A binder for this site on CheD, a probable chemoreceptor glutamine deamidase from Methylophilus, has to cover exposed aromatic side chains while accommodating the acidic ones around them. It must also satisfy the backbone hydrogen-bonding groups along the edge of a strand. Every structure here, and every verdict on whether an edit helps or harms binding, is computed rather than measured.

The target sequence is MDKKPEEVFEVFLQPGEWYWGDADTRIRTILGSCVAVTIWHPEKRVGGMCHILLPQRQASHKKNSPALSGNSAKYADEALALMMGEMAKLKIRPKECQVKVFGGSNMFPKLKLQQKDNIGDRNLHAVLMHLAEHGFQIHANHYGGEDSRYIIFDIWNGFAWVKSRV

The starting design, an 89-residue minibinder, is MKRKLSDEQRERVRARVRAIVERFRDRLTDAEIAANVDAIVERDFPDWLDENFPGKSNEELAAGGVYPTIKIVFRNGSSLYVTGRISLN

Predicted complex (target, then binder):
Amino acid sequence: MDKKPEEVFEVFLQPGEWYWGDADTRIRTILGSCVAVTIWHPEKRVGGMCHILLPQRQASHKKNSPALSGNSAKYADEALALMMGEMAKLKIRPKECQVKVFGGSNMFPKLKLQQKDNIGDRNLHAVLMHLAEHGFQIHANHYGGEDSRYIIFDIWNGFAWVKSRV
Amino acid sequence: MKRKLSDEQRERVRARVRAIVERFRDRLTDAEIAANVDAIVERDFPDWLDENFPGKSNEELAAGGVYPTIKIVFRNGSSLYVTGRISLN
């Protein structure tokens, strides 16, 4: 039940990518100032991860660069909508899920250009706001700080391993 | 590319590759599924075998499965890297 499957399907997420999978799946990513969200349904043993780059499309960019393919998790609101689309197919409600949030680190703390308007903090804030708006409850987090993070998410048991790369 | 699969091996590999690519059917058209399967079976998997098992024949590898890293390509040019088991038997 919670054991590692005999044949593991592994997915490697680059920034702006996402995947939703079954209990045979491990999802991996590396985060700097970006944010990852894992959503896991304990009973159905399904879940996914998204790797978010930016808090939201700016209003001017939304008019000029609308959300495209539906395969992109670049912006926090759009990434969560993709994950919820998979949940809707399975009739999964947000309150039934375990959610974990990772990243949001300021990898370049010595650069004063980032101290006042840290993109890691903005990404994190947007993700938390959208999760709350949709009724998700966060079960674990490892965010903020100055270190990059290596994330492994195992859908068969919902465990996520967080390791600083330094 | 030097490594070539036999027709029988190719068909078995194609079935496994299609099963992997079909995990993305909600994000790919039928044409994109076919294109991904063709690219993996005819190019990427043989190239991966040569890179990772340069001293082994297809017959030597057929005794077990391998776990290639494969690239799934979407319409917008984005891609995902995945690893799944493929058997030559």

At the outset, the binder's second strand pairs with the target, Tyr81 and Thr83 making backbone hydrogen bonds to target Phe12 and Glu10. Binder Ile20, Arg23 and Phe24, on the first helix, join Val82 around target Phe9.

The first candidate is R23W+G84Y. Binder Arg23 lies against target Phe9 and forms a salt bridge with target Asp24, while loop residue Gly84 only grazes Phe9. Predicted affinity falls sharply, and the complex cannot be modelled reliably. Two large rings may overcrowd Phe9.

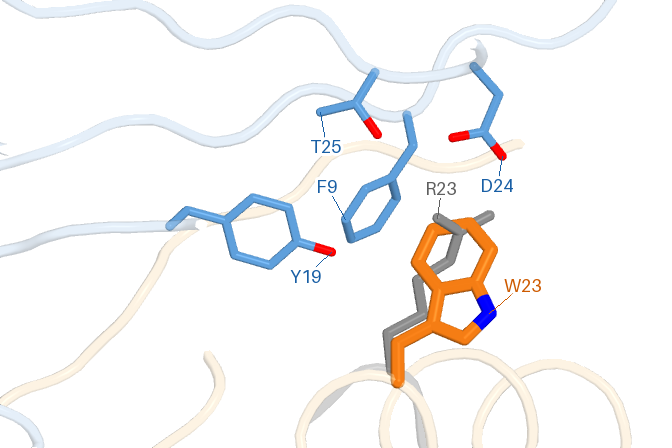
R23W overlaid on the earlier pose near target Phe9, Tyr19, Asp24 and Thr25, with the old side chain gray, the new one orange and target residues blue. Each close-up shows one of several predicted models, with close polar atoms joined by dashes; the description keeps to bonds found in a majority of the models.

N76D+G84K changes binder Asn76, which has no lasting contact, along with the same glycine beside target Phe9. The modelled interface improves, making this the best design so far. Asp76 merely brushes target Ser69, but Lys84 forms a salt bridge with target Glu7 and rests against Phe9. Lysine is the likelier contributor, since its hydrocarbon stem can cover a ring while its charged tip reaches an acid.

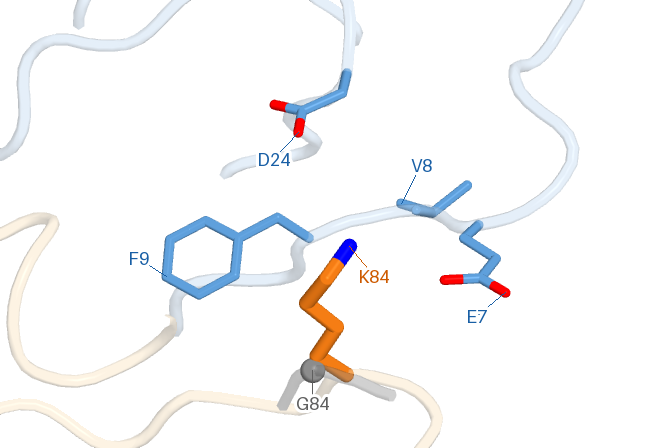
G84K with target Glu7, Val8, Phe9 and Asp24.

I20L+R23W+K84T alters three binder neighbours of target Phe9: Ile20 touches it lightly, Arg23 also bonds to target Asp22, Asp24 and Thr25, and Lys84 holds target Glu7. Computed binding goes down steeply, with no dependable placement. Threonine cannot make a salt bridge, and tryptophan may be too bulky here.

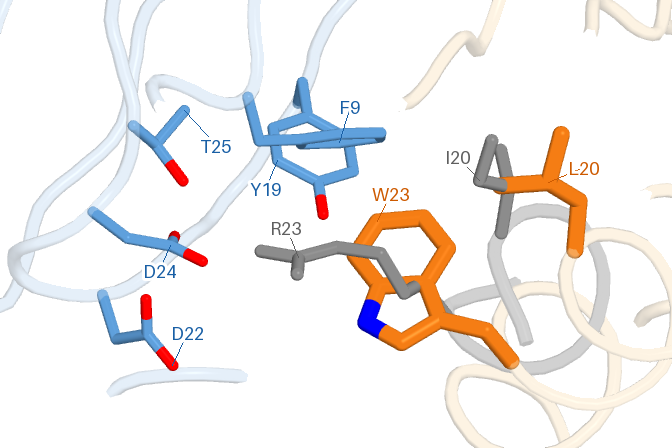
R23W and I20L overlaid on the earlier pose near target Phe9, Tyr19, Asp22, Asp24 and Thr25.

In D76S+R85M, binder Asp76 starts out brushing target Ser69, and Arg85 is paired with target Glu7. Predicted affinity falls. Ser76 makes no persistent contact and Met85 scarcely reaches Glu7, so the lost charge pair may contribute, though the two edits are not separated.

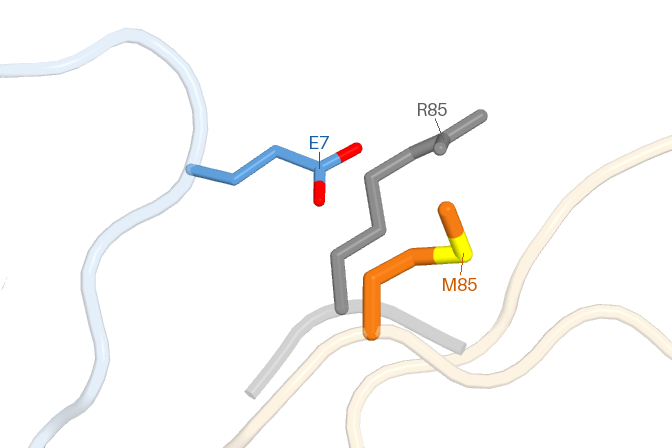
R85M beside target Glu7.

Next comes R16Y+D26N+Y67D+S79N. Binder Arg16 and Tyr67 have no regular contacts, Ser79 skims target Glu17, and Asp26 pairs with target Lys89 but sits close to the like charge of target Glu86. Computed binding goes up, and all four edits are kept. Asn26 hydrogen-bonds to Glu86, Asn79 skims target Gln14 and Glu17, and the other two stay out of contact. Replacing repulsion with a hydrogen bond plausibly outweighs losing the Lys89 pairing. Binder Arg85 also lets go of Glu7, so that bridge seems dispensable.

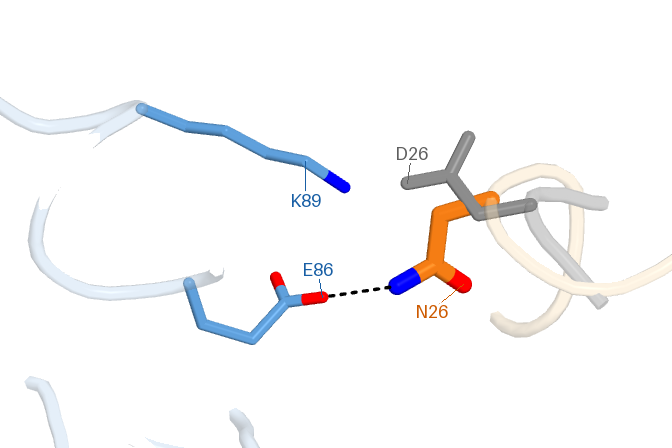
D26N with target Glu86 and Lys89.

R23A+D76E+K84L+R85Y replaces the now idle binder Arg85, along with Asp76, which leans on target Leu68, and Arg23 and Lys84, which flank target Phe9 and bind target Asp24 and Glu7 respectively. The modelled interface deteriorates badly, leaving no trustworthy arrangement. Alanine probably covers too little of Phe9, and leucine offers Glu7 no charge.

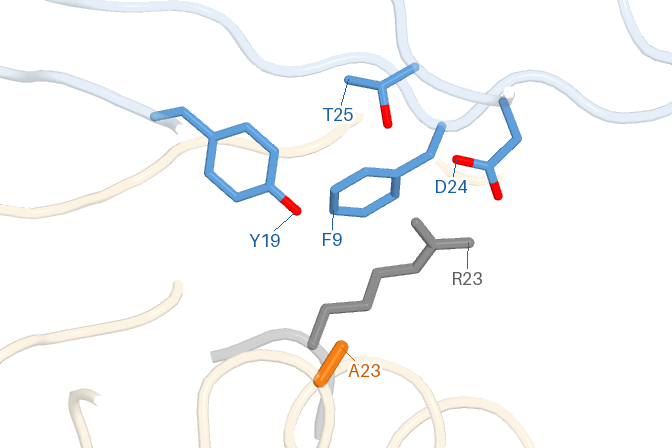
R23A overlaid on the earlier pose near target Phe9, Tyr19, Asp24 and Thr25.

With F24N+V82I+K84R, the binder residues in question are Phe24, against target Phe9 and Tyr19, Val82, against target Phe9 and Val11, and Lys84, against target Phe9 and Glu7. Predicted affinity falls a long way. Arg84 is well connected, hydrogen-bonding to the backbone of target Glu7 and Val8 and pairing with target Asp24. However, Ile82 keeps only Phe9, and Asn24 hardly reaches Tyr19. The extra polar bonds probably cannot repay the lost aromatic packing.

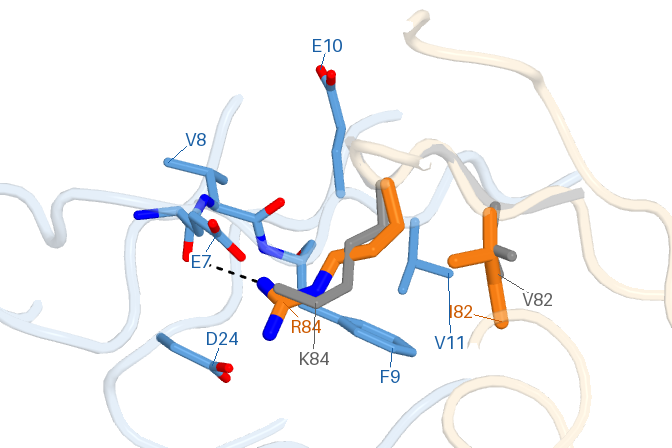
K84R and V82I with target Glu7, Val8, Phe9, Glu10, Val11 and Asp24.

F53L+N79V+T83S+R85T involves two binder residues without regular contacts, Phe53 and Arg85, plus Asn79, skimming target Gln14 and Glu17, and Thr83, backbone-bonded to target Glu10. Computed binding goes down markedly. Ser83 keeps that bond and adds contact with target Phe12, while Val79 still skims Glu17. The contacts do not explain so large a loss.

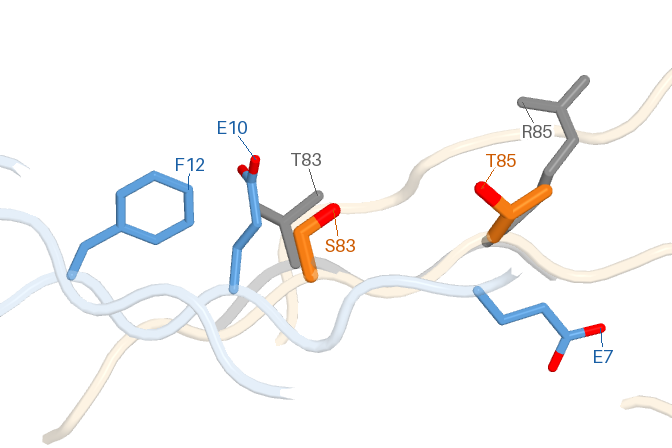
T83S and R85T with target Glu7, Glu10 and Phe12.

R23L+F24H+L80D+V82T changes binder Arg23, Phe24 and Val82, all around target Phe9, and Leu80, which lies against target Val11 and Glu17. The modelled interface deteriorates severely, and no convincing complex emerges. Three hydrophobic side chains turn polar at once, and Asp80 would probably be repelled by Glu17.

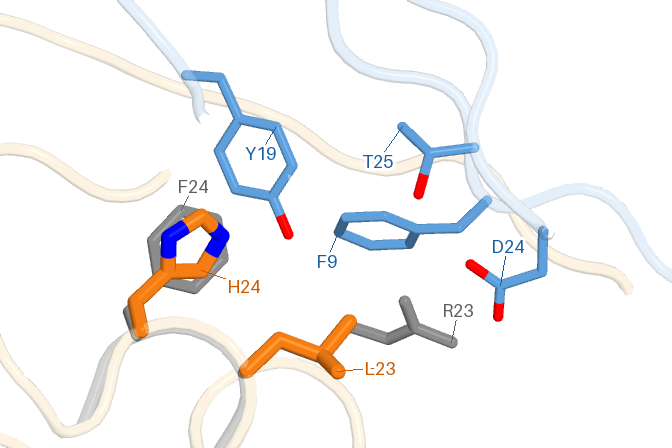
R23L and F24H overlaid on the earlier pose near target Phe9, Tyr19, Asp24 and Thr25.

In F24Y+R27I+L80R, binder Phe24 and Leu80 supply the packing just described, while Arg27 lies on target Trp18 and hydrogen-bonds to its backbone. Predicted affinity falls heavily, with the binder's position uncertain. An isoleucine side chain cannot make that bond, and arginine at 80 may suit target Val11 poorly despite the acid nearby.

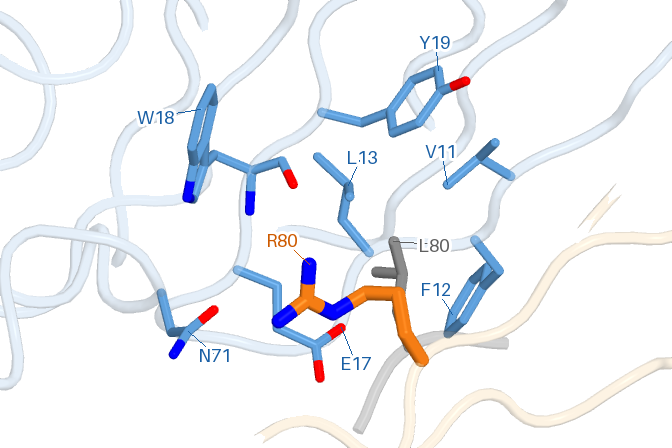
L80R overlaid on the earlier pose near target Val11, Glu17, Trp18 and Tyr19.

D76S+L80F+Y81I+R85E touches binder Asp76 beside target Leu68, the idle Arg85, and two strand residues: Leu80, on target Val11 and Glu17, and Tyr81, backbone-bonded to target Phe12. Computed binding goes down greatly, without a reliable placement. Reshaping adjacent side chains may disturb the strand pairing, and Glu85 puts an acid near target Glu7.

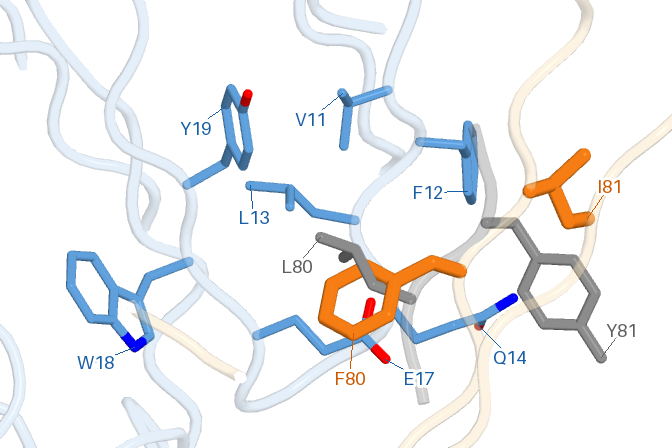
L80F and Y81I with target Val11, Phe12, Gln14 and Glu17.

R23L+R27Q+D76A+Y81F replaces binder Arg23 at target Phe9 and Asp24, Arg27 at Trp18, Asp76 at Leu68 and Tyr81 at Phe12. The modelled interface deteriorates drastically, and no arrangement is credible. Removing two positive charges facing an acidic surface may be responsible.

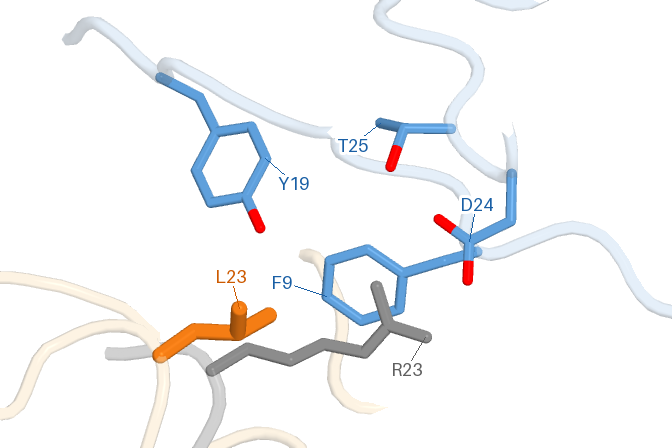
R23L overlaid on the earlier pose near target Phe9, Tyr19, Asp24 and Thr25.

R23H+N36Q+D76N again changes binder Arg23, at target Phe9 and Asp24, and Asp76, at target Leu68, together with Asn36, which makes no contact in the second helix. Predicted affinity rises, and this becomes the best design so far. His23 gives up the salt bridge but stays against Phe9 and hydrogen-bonds to target Tyr19. A compact polar ring seems to suit this spot, where tryptophan, alanine and leucine appeared only in poorer candidates. Gln36 remains out of contact, and the restored Asn76 grazes target Gly70, Asn71 and Ser72.

Contacts also shift elsewhere. Target Glu17 gains a salt bridge from binder Arg27, a hydrogen bond from Ser78 and packing from Phe74, while losing Leu80, and binder Val82 leaves target Val11. The gain therefore cannot be assigned to histidine alone.

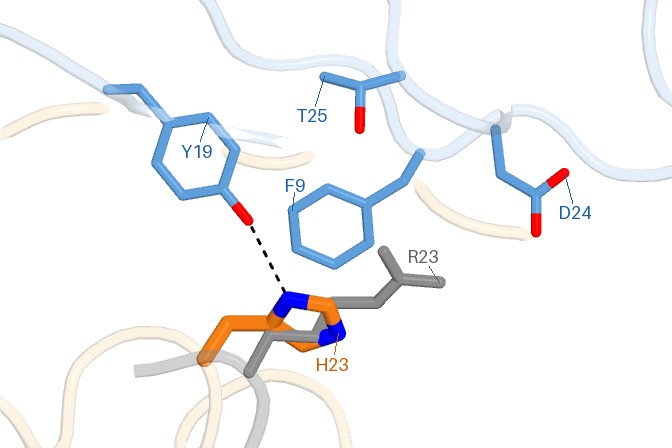
R23H with target Phe9, Tyr19, Asp24 and Thr25.

H23R+N79T+L80K acts on binder His23 at target Phe9 and Tyr19, Asn79 near Gln14 and Glu17, and Leu80 on Val11. Computed binding goes down sharply, and the complex is no longer dependably placed. Arginine was tolerated at 23 earlier, so suspicion falls mainly on putting a charge against Val11.

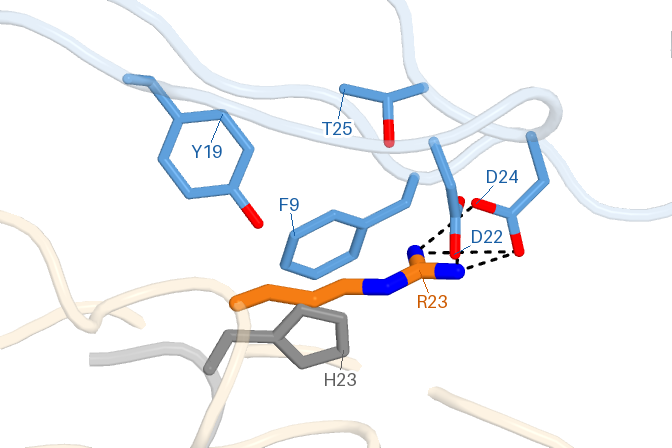
H23R with target Phe9, Tyr19, Asp22, Asp24 and Thr25.

R27E+N79E changes the lightly engaged binder Asn79 and also Arg27, which now pairs with target Glu17 and both contacts and hydrogen-bonds to target Trp18 and Asn71. Predicted affinity falls steeply, with no credible complex. Both new carboxylates would lie near Glu17, making repulsion a likely cause.

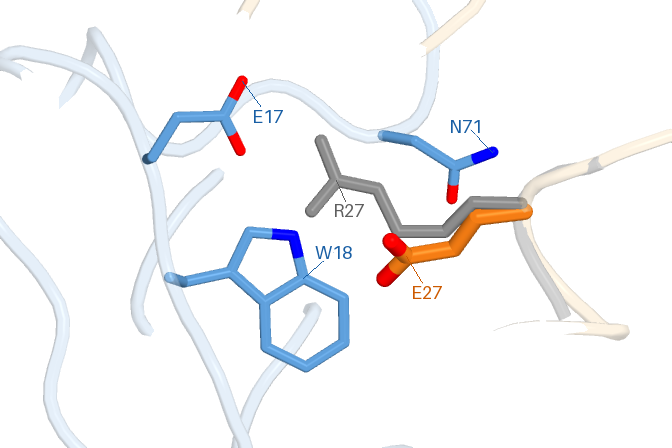
R27E overlaid on the earlier pose near target Glu17, Trp18 and Asn71.

In N26H+R85H, binder Asn26 begins hydrogen-bonded to target Glu86, and Arg85 is unengaged. The modelled interface deteriorates substantially. His26 only brushes target Trp18 and Glu86, and His85 just reaches target Glu7. Target Glu17 also trades binder Phe74 for Leu80. The ring at 26 may be unable to reproduce the amide's hydrogen-bond geometry.

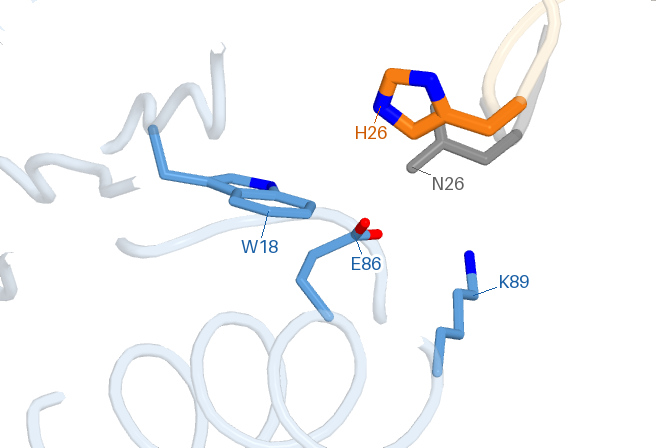
N26H with target Trp18, Glu86 and Lys89.

R27K+F74W+N79S+Y81F changes binder Arg27, Phe74 and Asn79, all near target Glu17, and Tyr81, which lies against target Phe12 and Gln14. Computed binding goes down by a wide margin, and the placement is unreliable. Although each edit is conservative, lysine may not sustain arginine's several hydrogen bonds, and tryptophan may crowd Glu17.

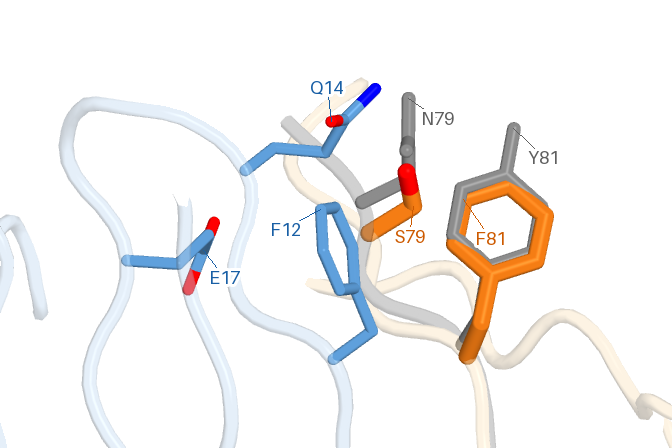
Y81F and N79S overlaid on the earlier pose near target Phe12, Gln14 and Glu17.

The best design overall is the one produced by R23H+N36Q+D76N. Relative to the start it carries R16Y+R23H+D26N+N36Q+Y67D+S79N+G84K, its predicted affinity is far higher, and its interface is modelled with confidence.

Its sequence is MKRKLSDEQRERVRAYVRAIVEHFRNRLTDAEIAAQVDAIVERDFPDWLDENFPGKSNEELAAGGVDPTIKIVFRNGSNLYVTKRISLN

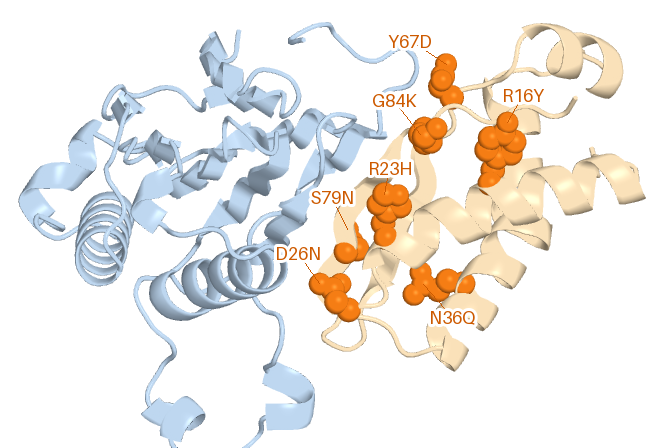
The whole final complex, with the target pale blue, the binder pale orange and side chains that differ from the start as orange spheres.

The predictions favor a binder that pairs its strand, through positions 81 and 83, with the backbone of target Phe12 and Glu10, and surrounds target Phe9 with Ile20, Phe24 and Val82. Binder position 23 does best with histidine, which also bonds to target Tyr19, and position 80 with leucine against target Val11. For the target's acids, the favored binder residues are Lys84 at Glu7, neutral Asn26 at Glu86, and Arg27 at Glu17, supported by Phe74 and Ser78. Arg27 also ties in target Trp18 and Asn71.

The predictions argue against carboxylates near Glu17 or Glu86, charge at binder position 80, and either oversized rings or lost hydrophobic cover around Phe9. Because the edits always came in groups, these preferences are inferences from combinations, and no single substitution is established on its own.